The starting design was a helical minibinder of 94 residues, set against PurS, a subunit of bacterial phosphoribosylformylglycinamidine synthase. All structures and binding effects described here came from prediction, and none was measured.

Target sequence: MIVAVNVHLKKGVLDPQGKAVHHALETLGFKDVDGVRVGKQILLDINTDDKEKAIEIAKKAADELLANPVIENYEIEVK

Starting binder sequence: SELAAYMVEAIKRLRKIDDIKDLIDYAKRVFKKLLELGKKSGDKPLYKGVLDFIKDVAETVILELEALGLISEEEALKKIEEIKKLYKEFKKKH

The binder met a target helix at L65, covering that residue with I11 and F53 and hydrogen bonding to its backbone through R15. The binder's third helix lay across the target's loops, with T60 against I71, L63 against L14 and P16, and E64 against V70 and hydrogen bonded to N68. From its fourth helix, L77 also touched target L14 and P16, while E73 rested on target L14 and formed a salt bridge with K19.

## I11K and E64Q

The predicted affinity class for I11K with E64Q was severely compromised relative to the starting design, which remained the incumbent. Binder I11 had covered target L65, and binder E64 had engaged N68 and V70. The variant could not be placed reliably, so its contacts were unknown. A charge beside a leucine was a plausible liability, but neither replacement was tested alone.

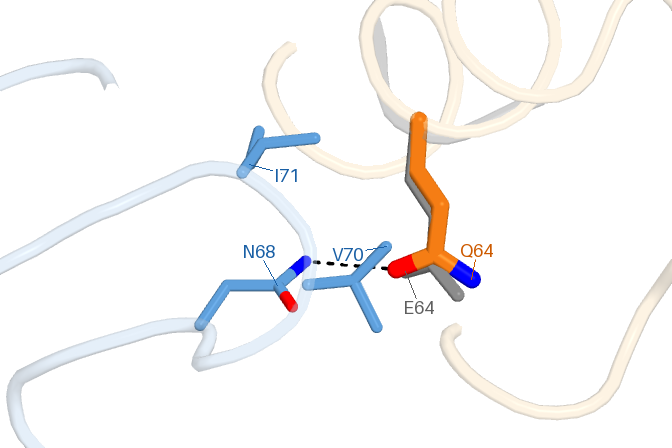
Binder E64Q beside target N68, V70 and I71, with the old side chain gray, the new one orange and target residues blue. Throughout, dashed lines are the polar contacts of just the one model drawn; the description keeps to bonds found in a majority of the models.

## F53R and I80M

In the model, the F53R and I80M variant engaged the target about as strongly as the incumbent did. Arginine traded packing on target L65 for hydrogen bonds to the backbone of L65 and L66, but brought its positive charge near target K40. Methionine, in the fourth helix, firmed up a marginal contact with target P16. Gains and costs may have cancelled, and neither replacement was kept.

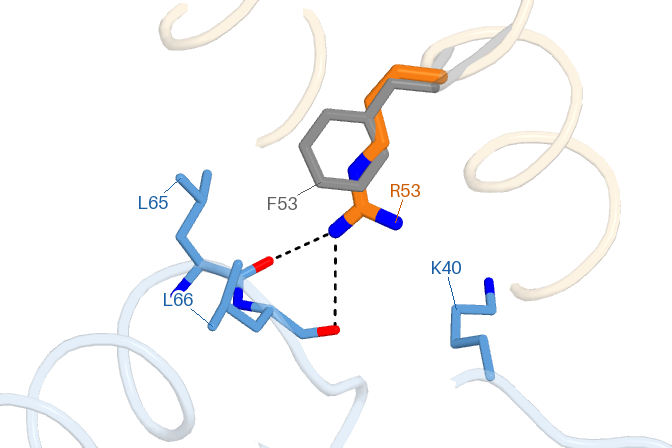
Binder F53R with target K40, L65 and L66.

## D56N

The D56N mutant was expected to bind much as the incumbent did. The aspartate, in the third helix, had only grazed target K40, and the neutral asparagine found no lasting partner. Apparently there was little to lose in this setting. D56 stayed.

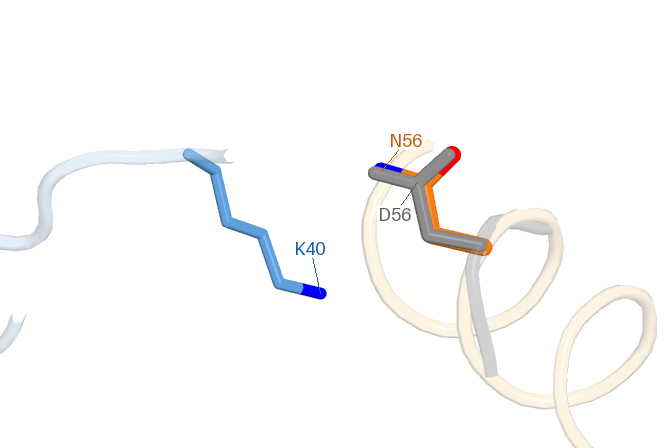
Binder D56N near target K40.

## F53M and E64T

With F53M and E64T in place, the binder roughly matched the incumbent in predicted affinity. Methionine only brushed target L65, where the phenyl ring had packed, while threonine preserved both the hydrogen bond to target N68 and the contact with V70. A short hydroxyl side chain thus seemed able to fill the glutamate's role. The pair was not adopted.

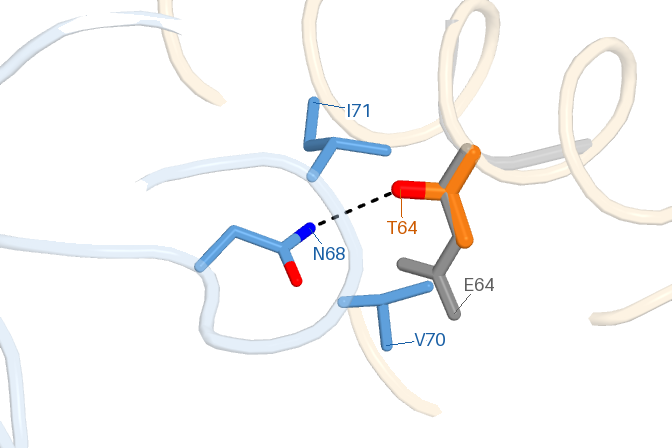
Binder E64T with target N68, V70 and I71.

## L63V

The L63V variant showed better predicted binding and became the incumbent. Valine kept the leucine's contacts with target L14 and P16 and added I71. Elsewhere, binder L68 settled against target V70, and binder I80 against P16. Among these particular neighbors, the shorter hydrophobic side chain may have let the surrounding surfaces fit more closely.

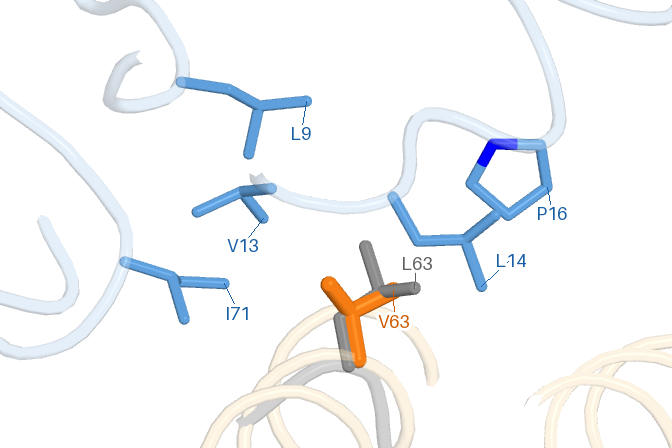
Binder L63V among target L9, V13, L14, P16 and I71.

## K88E

The computed affinity class for K88E was essentially unaltered. Neither lysine nor glutamate at this fourth-helix position held a contact with the target, which probably explained why reversing the charge mattered so little. The incumbent kept K88.

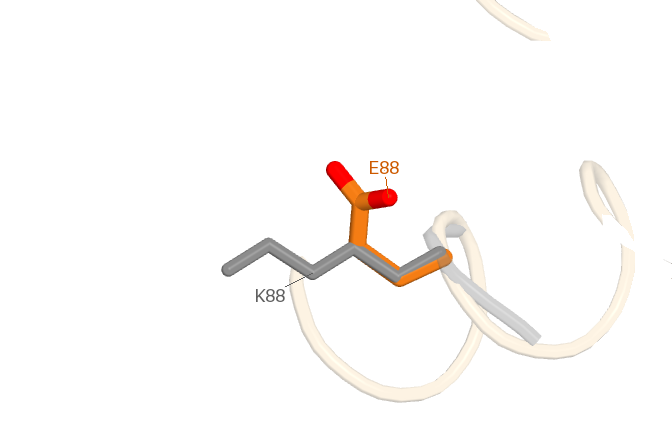
Binder K88E, with no target residue close enough to be drawn.

## A67L and E73K

The A67L and E73K variant was predicted to engage the target far less strongly than the incumbent did, and was dropped. Leucine reached target V13, whereas alanine had merely skimmed I71. Lysine, however, gave up both the salt bridge to target K19 and the packing on L14, and binder L68 left target V70. Placing a positive charge where K19 had found an acid was the likelier cause, although the replacements were not separated.

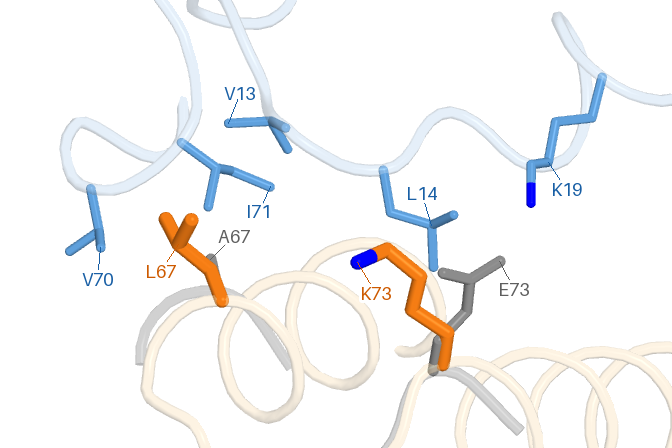
Binder A67L and E73K with target V13, L14, K19, V70 and I71.

## T60H and V63L

The T60H and V63L mutant was expected to bind less avidly than the incumbent. Histidine lay against target I71, where threonine had by then only light contact with N68, I71 and E72. The restored leucine held target L14 and P16 but lost I71. Binder L77 gained target L14, while binder E66 and I80 lost L14 and P16, respectively. The decline could not be assigned to either replacement, and both were discarded.

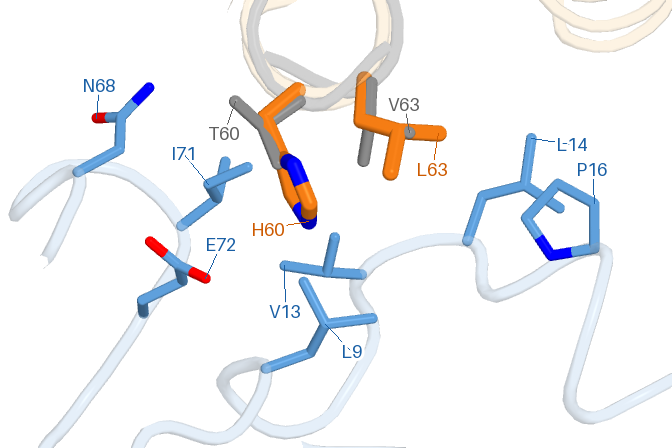
Binder T60H and V63L with target residues including L14, P16, N68, I71 and E72.

## I80Q

With I80Q in place, the binder underperformed the incumbent in predicted affinity. Glutamine still lay against target P16, but binder L68 lost its hold on target V70. A polar amide was probably a poorer partner than isoleucine for the nonpolar proline ring, even though the contact survived. I80 was retained.

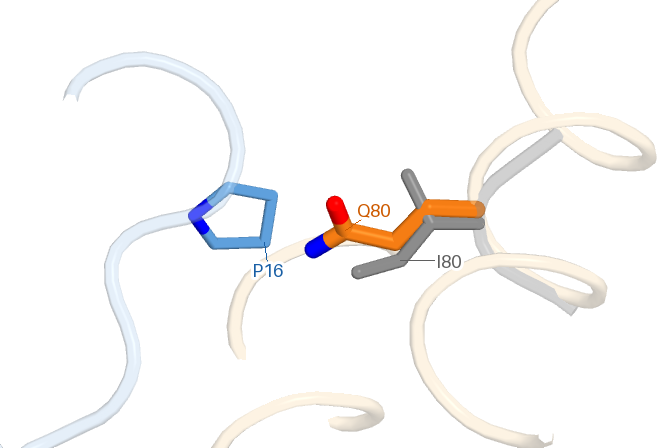
Binder I80Q beside target P16.

## E66W

The E66W variant showed essentially unchanged binding in the prediction. Glutamate, in the third helix, had already rested on target L14. Tryptophan covered both V13 and L14, and binder L77 also gained L14. The contacts did not explain why the extra coverage brought no benefit, and the incumbent stood.

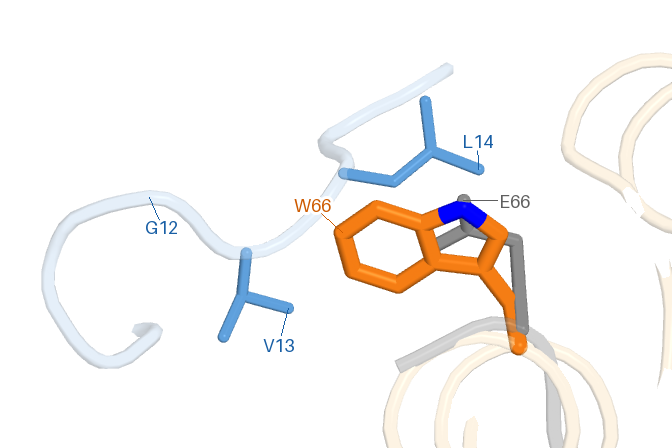
Binder E66W with target G12, V13 and L14.

## L77Y

For L77Y, the modelled affinity class was about the same as the incumbent's. Leucine had been lying against target P16, and tyrosine spanned both L14 and P16. The site seemed to accept an aliphatic chain or an aromatic ring without much preference. L77 remained.

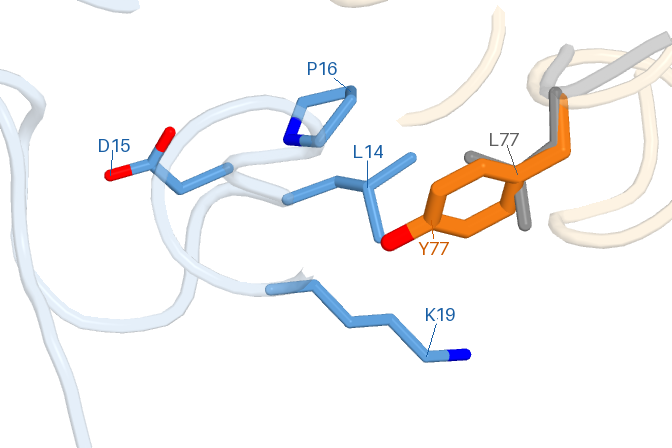
Binder L77Y with target L14, D15, P16 and K19.

## A67Y

In the model, the A67Y variant engaged the target more strongly than the incumbent did. Alanine, in the third helix, had scarcely reached target I71, whereas tyrosine packed against V13, V70 and I71. The ring plausibly filled a hydrophobic space between two target loops, outweighing the loss of binder L68's contact with V70. A67Y joined L63V in the new incumbent.

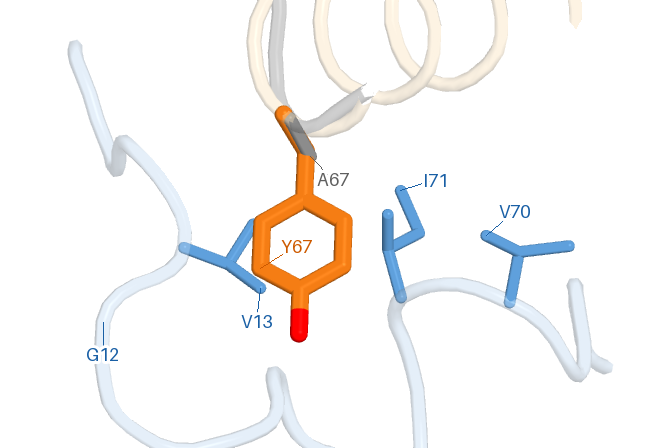
Binder A67Y among target G12, V13, V70 and I71.

## R15E and E73D

The R15E and E73D mutant was expected to bind far less avidly than the incumbent, and was set aside. In the first helix, glutamate lost the arginine's hydrogen bond to the backbone of target L65, and binder I11 also came away from L65. Aspartate kept the charge at position 73 but, one methylene shorter, made no salt bridge to target K19 and hardly met L14. Either disruption, or both, could have accounted for the fall.

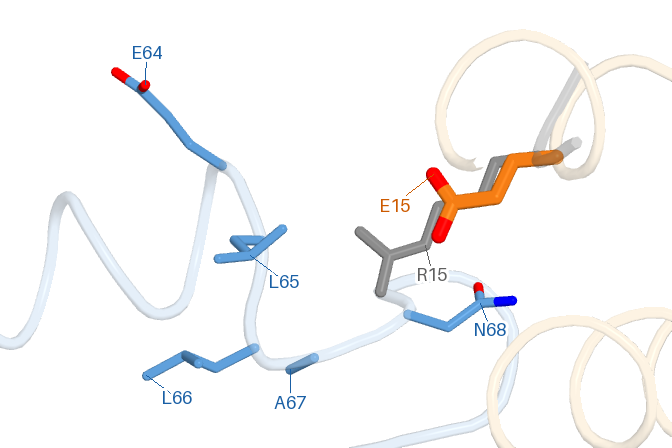
Binder R15E beside target E64, L65, L66, A67 and N68.

## E66I

With E66I in place, the binder fell below the incumbent in computed affinity. Isoleucine touched target L14 as glutamate had, but binder V63 lost its own contact with that residue. Since the larger tryptophan had been tolerated earlier, branching near the backbone seemed a likelier problem than bulk or loss of charge. E66 was kept.

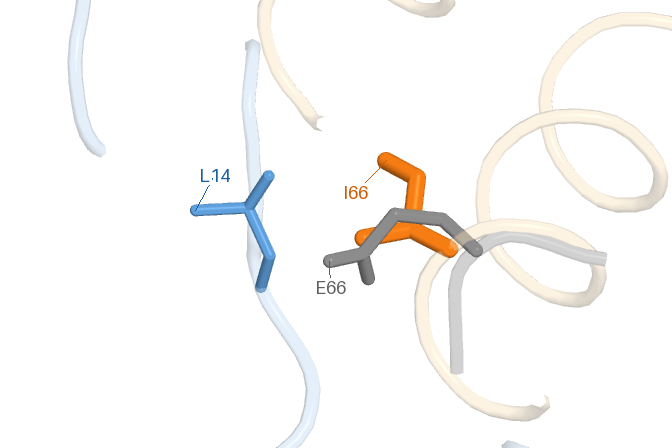
Binder E66I beside target L14.

## V61S and V63L

The V61S and V63L variant showed better predicted binding and became the incumbent. Neither valine nor serine at position 61, in the third helix, held a target contact. At 63, leucine met target L14 and P16, where valine had met L14 and I71. Binder T60 picked up target I71, and binder L77 gained L14. Leucine had fared worse than valine earlier, so its value may have depended on neighbors such as Y67, or serine may have helped indirectly. The paired replacements left this unresolved.

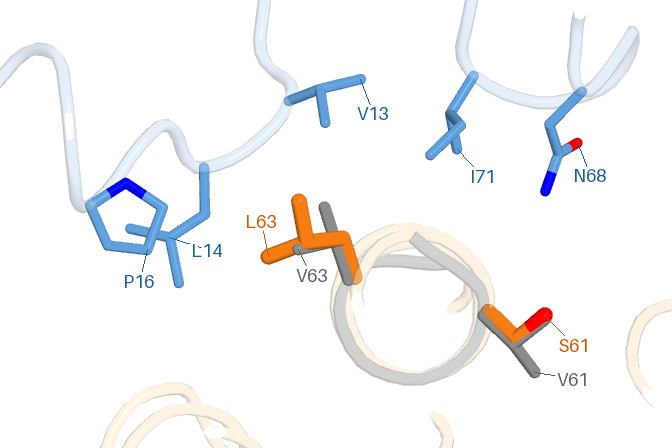
Binder V61S and V63L with target V13, L14, P16, N68 and I71.

## S61Y

The predicted affinity class for S61Y was severely compromised, and serine stayed. Tyrosine made a glancing contact with target N68, where serine had made none, and binder T60 also came against N68. These additions did not explain the loss, though the large ring may have disturbed the binder's own packing or its seating on the target.

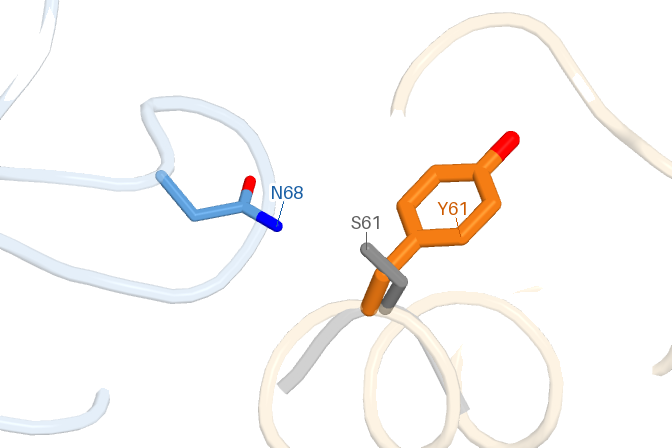
Binder S61Y near target N68.

## What the target favored

The best design overall carried V61S and A67Y, with position 63 back at its starting leucine. Its predicted binding was far better than that of the start, and its interface was modelled with confidence.

Final binder sequence: SELAAYMVEAIKRLRKIDDIKDLIDYAKRVFKKLLELGKKSGDKPLYKGVLDFIKDVAETSILELEYLGLISEEEALKKIEEIKKLYKEFKKKH

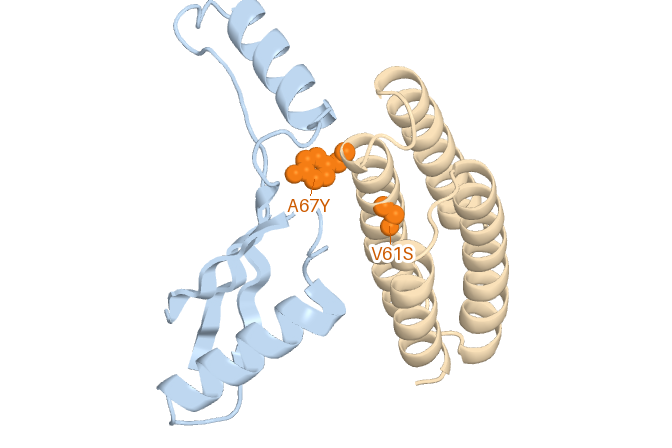
The whole final complex, with the target pale blue, the binder pale orange and side chains that differ from the start as orange spheres.

The predictions favored broad nonpolar cover of the target's loops. Binder L63 and L77 lay over target L14 and P16, T60 over I71, and L68 over V70, while an aromatic ring at binder position 67 reached target G12, V13 and I71. Position 63 suited an aliphatic residue whose best size seemed to depend on its surroundings, and position 77 also accepted tyrosine. On the target's helix, hydrophobic binder residues at 11 and 53 covered L65.

The favored polar contacts were arginine at binder position 15 for the backbone of target L65, a hydrogen-bonding side chain at 64 for target N68, and glutamate at 73, with the charge and reach to meet target K19. Binder D56 also paired with target K40 in the final design, although its charge had seemed dispensable earlier.

The predictions disfavored a bulky ring at binder position 61, isoleucine at 66 and a polar amide at 80. With less certainty, because the replacements came in pairs, they also argued against a charge at 11, an acid at 15, and shortening or reversing the charge of the side chain at 73.